User: What surface does this 75-residue minibinder cover on its target, an RHS repeat-associated core domain-containing protein from Enterobacterales?

Target: MFRYYDPDSGRFTQQDPTGLAGGINLYQYAPNALGWVDPWGLSKTCKDPSKEATKWQGPGNDDYPGIDVYKNRRLKKGTILYALYPNGNQQPSYTVTFPTLLKYCENPLGYHQGLQVKLDPRWPIRIQVRAFYVSQDIDVAYGRAAANKLYGEGGELQFFIPEESRHLLKPGKILNI

Starting binder: DILSLLPIDDEVIEEFRSAAQMLAEGKDEDDPSFRKAFQKAFKKAMKQMKKEGMSDETIYENINALFQYLLKKLQ

In silico complex, binder last:
Amino acid sequence: MFRYYDPDSGRFTQQDPTGLAGGINLYQYAPNALGWVDPWGLSKTCKDPSKEATKWQGPGNDDYPGIDVYKNRRLKKGTILYALYPNGNQQPSYTVTFPTLLKYCENPLGYHQGLQVKLDPRWPIRIQVRAFYVSQDIDVAYGRAAANKLYGEGGELQFFIPEESRHLLKPGKILNI
Amino acid sequence: DILSLLPIDDEVIEEFRSAAQMLAEGKDEDDPSFRKAFQKAFKKAMKQMKKEGMSDETIYENINALFQYLLKKLQ
Repeated sequence: MFRYYDPDSGRFTQQDPTGLAGGINLYQYAPNALGWVDPWGLSKTCKDPSKEATKWQGPGNDDYPGIDVYKNRRLKKGTILYALYPNGNQQPSYTVTFPTLLKYCENPLGYHQGLQVKLDPRWPIRIQVRAFYVSQDIDVAYGRAAANKLYGEGGELQFFIPEESRHLLKPGKILNI
Repeated sequence: DILSLLPIDDEVIEEFRSAAQMLAEGKDEDDPSFRKAFQKAFKKAMKQMKKEGMSDETIYENINALFQYLLKKLQ
């Protein structure tokens, strides 16, 4: 069984000191409006990122008739995420973490199937991702791509960045999957 | 190489690969030569990742994911 390195002790431990193994615990919910409250966070966050994440899903959409389940979450500054590259406006919308990418090393088709990305027959399958660094805390949606099995088995966790927050993700390296 | 998506030098990735090789060859995690090699690579990676603005939590997750990946490729 893999153990997690703890730099404070200099030893490997049975417990993940970050709570992030498996890609599910990437951020803490900010529970305490009672203590010290970040006023900009209360006034500047997208009110419902999960609604925006499913805006183009549903029975009336031929491409994505299934509606995925998202939960709203706050991502911390310094989180790194990856999005398929290229994309037309070069701002990320649906993103994954590094552990998710590692499942699909040299397997871009598997990546598309795990995220249920519709392939566009006018273009080659995208084989690259771009890294993005979260430059300040933002509210996002997170959920599994699962409702549109015609594009693949799905099941991979993704983070949807609402349009008004995408400028807060700083672009980094582009590399092949 | 997908590991190049992390903002660390290829030299540091190779230092992690050498440490992974020690475990694959039968050393345990408490072996002083392994601990020294791993801690040296970790310190360099931490410095480079922090320079790029990564949080401690993201750094720990990504380095542990990198090392687990390297161990799997050696098996």

Expert: The surface spans strands, loops and a helical stretch, mixing hydrophobic, polar and charged residues. All structures here are computed, so every binding effect is a prediction rather than a measurement.

User: Following F38V, how does the binder compare with the starting design?

Expert: It is predicted to bind worse, so the start remains the current lead. The mutation shrinks an aromatic side chain in helix 2, but neither version has a reliable placement on the target, so contacts cannot explain the result.

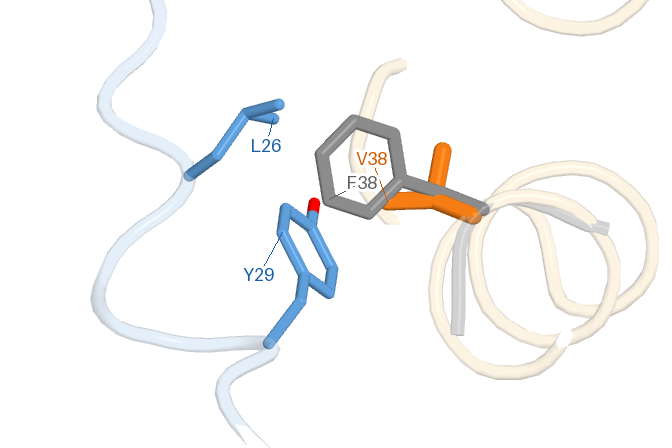
F38V near target L26 and Y29, with the old side chain gray, the new one orange and target residues blue. Each close-up shows one of several predicted models, with close polar atoms joined by dashes; the discussion ignores those that don't recur across predictions.

User: What is the expected outcome of E61L?

Expert: Binding is likely much improved, and this becomes the current lead. Where the glutamate version had no dependable pose, leucine in helix 3 rests against target A21, T97 and P99. This largely nonpolar patch probably suits leucine better than a charge that is costly to bury.

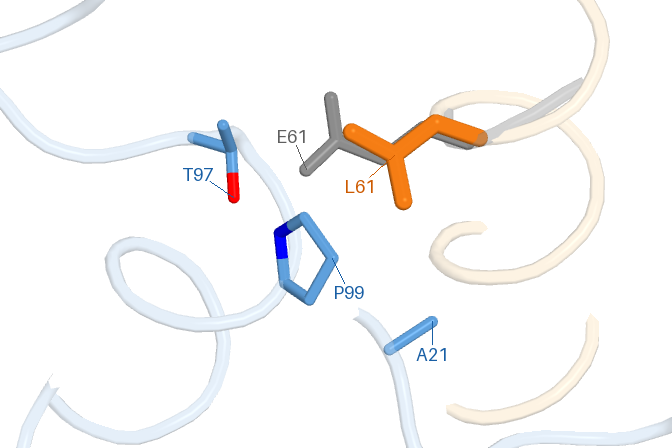
E61L with target A21, T97 and P99.

User: Is D30N better, worse or a tie?

Expert: Far worse, by prediction, so it is dropped. Neither side chain at this loop position holds a target contact, yet the binder shifts. Its L5 backbone gains a hydrogen bond to target Y82, while its E57 stops packing against target K76 and its L61 leaves target A21 and T97. The effect seems indirect.

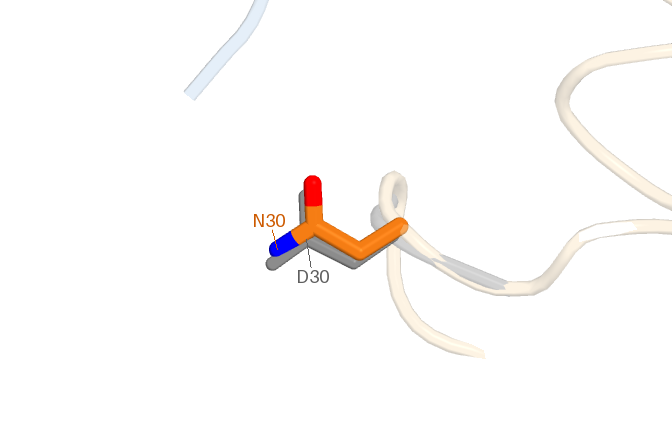
D30N, with no target residue near enough to draw.

User: How does binding compare after F42Y?

Expert: It is predicted to be comparable, and F42 stays. Tyrosine in helix 2 reaches target Y5 and P7, where phenylalanine had no lasting contact. However, binder E57 loses its packing and salt bridge with target K76, perhaps offsetting the gain.

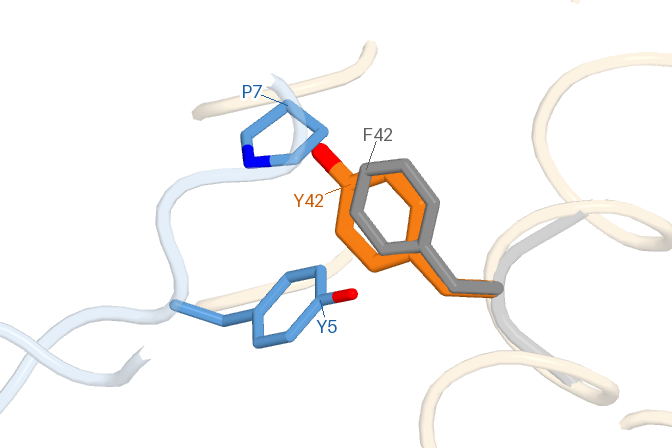
F42Y with target Y5 and P7.

User: What should I expect from Y69V?

Expert: Binding is likely much impaired, so Y69 is kept. This helix 3 tyrosine lies against target L102 and C105, whereas valine reaches only L102. Binder E57 also loses its packing and salt bridge with target K76, and binder K73 its salt bridge with target E106. Valine may be too short to seat this end of the helix.

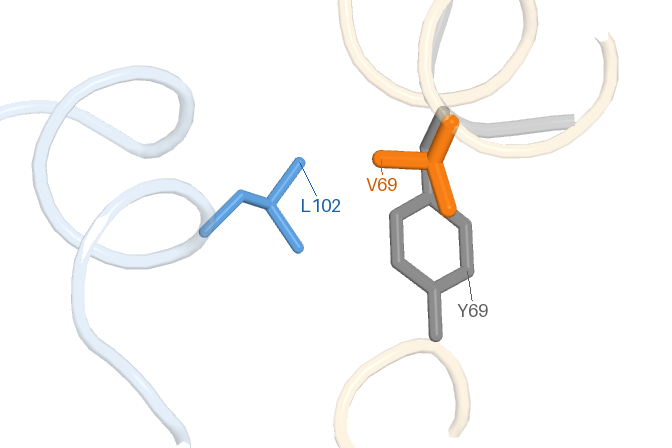
Y69V with target L102.

User: How would you tag Q39Y/Y60F: better, worse or tie?

Expert: Far worse in the prediction, and neither mutation is kept. Position 39 in helix 2 has no stable target contact before or after. In helix 3, F60 meets target Y4, where Y60 had no regular partner. The binder moves, and its L61 loses target A21, although its F38 gains target F2 and hydrogen bonds form from its L5 backbone to target Y82 and its T58 to the target G78 backbone. This step cannot separate the two mutations' effects.

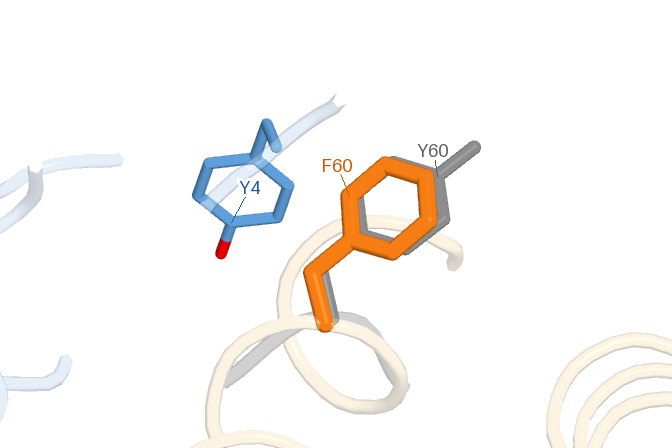
Y60F with target Y4.

User: Following E52L/Y69F, how does the binder compare with the current lead?

Expert: Modelled binding is comparable, so the pair is not adopted. E52 in helix 2 only grazes target Y133, and leucine finds no steady partner. F69 keeps tyrosine's contacts with target L102 and C105, suggesting that the ring matters more than the hydroxyl, though the mutation is not isolated. Binder P7 and M54 gain packing against target I80 and Y133 respectively, and binder T58 hydrogen-bonds to the target G78 backbone, without evident benefit.

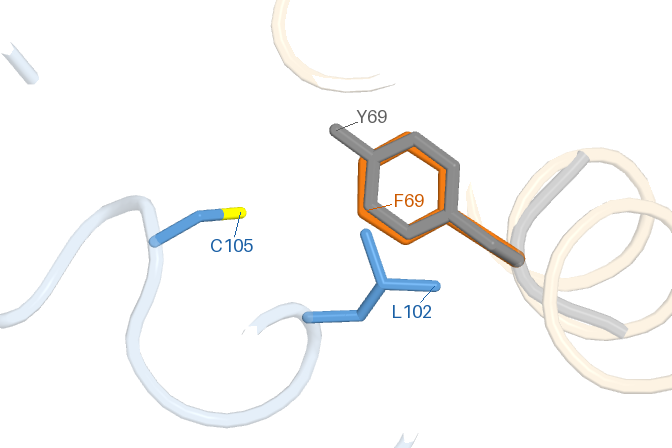
Y69F with target L102 and C105.

User: What is the expected outcome of N62I?

Expert: Binding is likely much impaired, and the current lead stands. Asparagine in helix 3 sits against target F98, but with isoleucine the binder can no longer be placed reliably. Lost polarity or awkward branching could be responsible, though there are no new contacts to judge by.

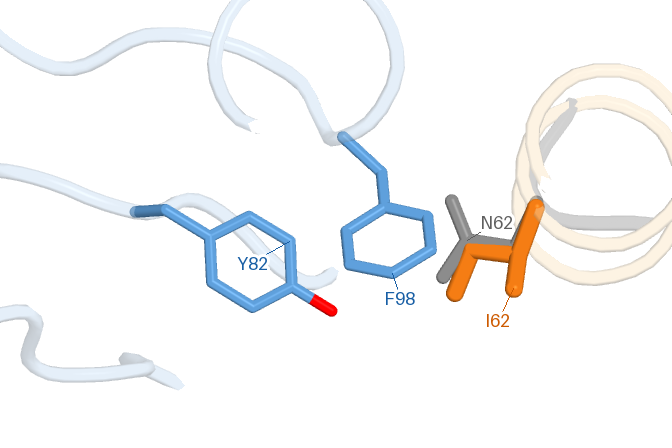
N62I laid onto the earlier pose, with target Y82 and F98.

User: Better, worse or tie for S55N?

Expert: Far better, by prediction, making it the current lead. Serine in this loop nestles against target G78, and their backbones share a hydrogen bond. Asparagine keeps both interactions and adds a hydrogen bond to the target K77 backbone, so its longer reach plausibly secures the loop. Binder M54 also gains target Y133, while binder E57 stops packing against target K76.

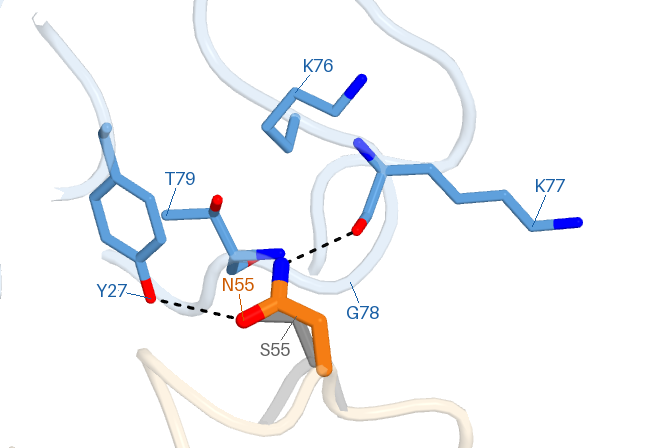
S55N with target Y27, K76, K77, G78 and T79.

User: How does binding compare after Y60K/N62H?

Expert: It is predicted to be better, and both mutations join the current lead. K60 keeps tyrosine's contact with target P7 and adds salt bridges to the flanking D6 and D8. H62 retains what asparagine has at this stage, a hydrogen bond to target Y82 and contact with target F98, and also packs against Y82.

Charge pairing and a polar ring may both help, but neither can be credited alone. Meanwhile, binder L3, M54 and L61 lose contact with target F98, Y133 and T97 respectively.

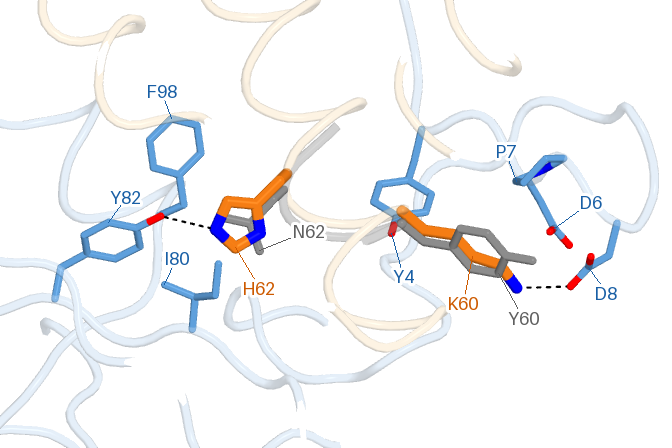
Y60K/N62H with target Y4, D6, P7, D8, I80, Y82 and F98.

User: What is expected of F42Y on this background?

Expert: Binding is likely comparable, so F42 remains. Phenylalanine now already touches target Y5 and P7, and tyrosine does the same, its hydroxyl adding no new partner.

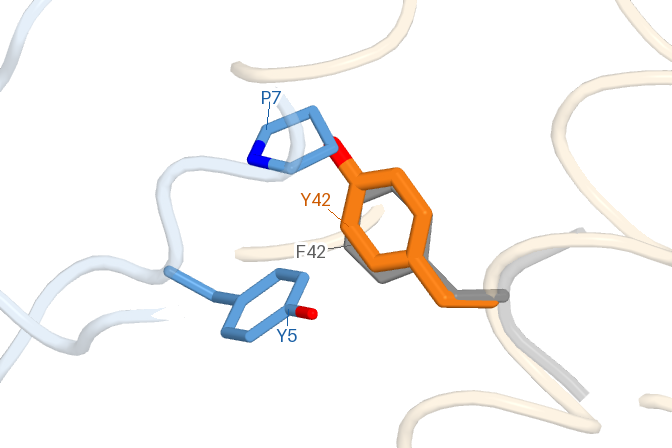
F42Y beside target Y5 and P7.

User: Which tag fits E29L: better, worse or tie?

Expert: A predicted tie, and E29 stays. This loop glutamate forms a salt bridge with target R3 and leans on target F12. Leucine packs against both, perhaps compensating for the missing charge pair. Binder Q39 also loses its hydrogen bond to target Y5.

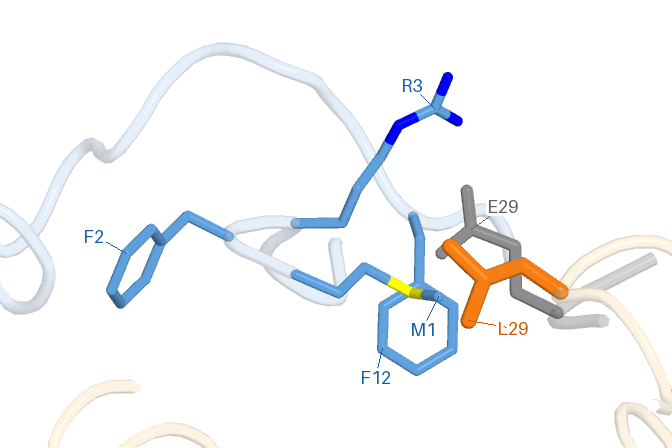
E29L with target M1, F2, R3 and F12.

User: Following H62F, how does the binder compare?

Expert: It is predicted to bind far worse, so H62 is retained. Phenylalanine keeps target F98 but loses both the hydrogen bond and the packing with target Y82. Binder L61 regains target T97, but binder L5 leaves target V129 and K173, and the salt bridge from binder K73 to target E106 breaks. Together with N62I, this step suggests that position 62 needs a side chain able to hydrogen-bond.

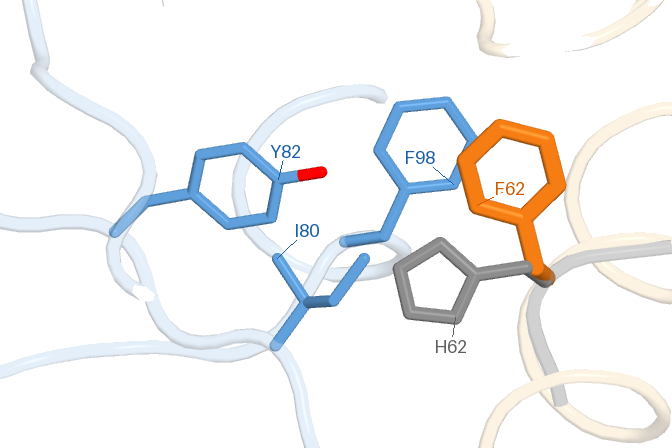
H62F with target I80, Y82 and F98.

User: What should I expect from F67Y?

Expert: Binding is likely comparable, and the mutation is left out. The helix 3 ring trades target F2 for target F12, plausibly an even exchange of aromatic partners. Binder R35 comes near the similarly charged target R11, and binder Q39 loses its hydrogen bond to target Y5, with no clear net cost.

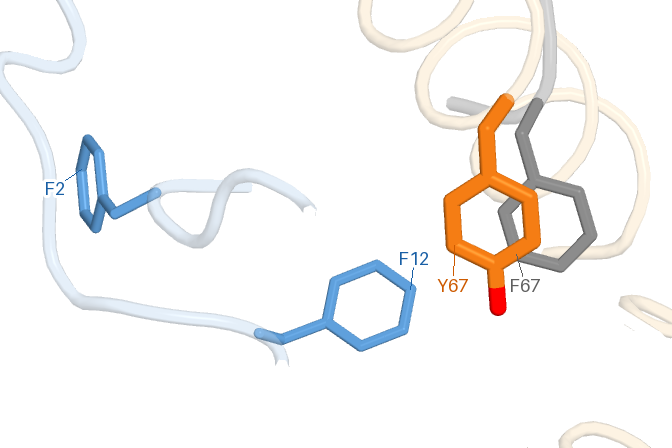
F67Y with target F2 and F12.

User: Is F42M better, worse or a tie?

Expert: A tie in the prediction, leaving the current lead unchanged. Methionine keeps target Y5 but gives up target P7, which binder M46 picks up. Binder E29 also gains a hydrogen bond to the target R3 backbone. A flexible hydrophobic side chain can apparently stand in for the ring.

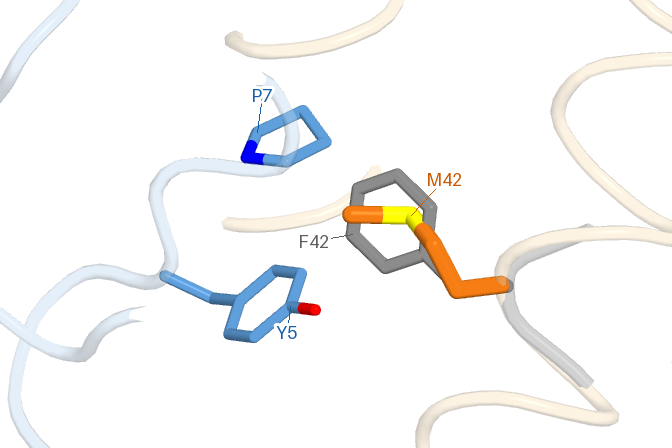
F42M with target Y5 and P7.

User: Which design comes out best overall?

Expert: The one carrying S55N/Y60K/E61L/N62H, which has a confidently modelled interface and is predicted to bind far better than the start.

Final binder: DILSLLPIDDEVIEEFRSAAQMLAEGKDEDDPSFRKAFQKAFKKAMKQMKKEGMNDETIKLHINALFQYLLKKLQ

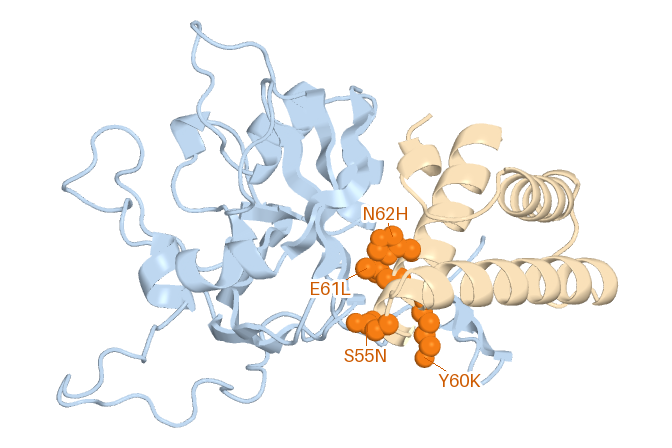
The final complex, with the target pale blue, the binder pale orange and side chains that differ from the start as orange spheres.

User: What does this target want from a binder?

Expert: The predictions favor leucine at binder position 61, against target A21 and P99, and asparagine at 55, bonding to the backbone of target K77 and G78. As a pair, they also favor lysine at 60, beside target D6 and D8, and histidine at 62, against target Y82 and F98. An aromatic ring at binder position 69 appears to suit target L102 and C105, while binder positions 29, 42 and 67 tolerate the alternatives tried.

In the binder, the predictions argue against glutamate at 61, purely hydrophobic side chains at 62 and shortening 69 to valine. They also disfavor D30N and the Q39Y/Y60F pair, both of which shift the pose and separate binder L61 from target A21.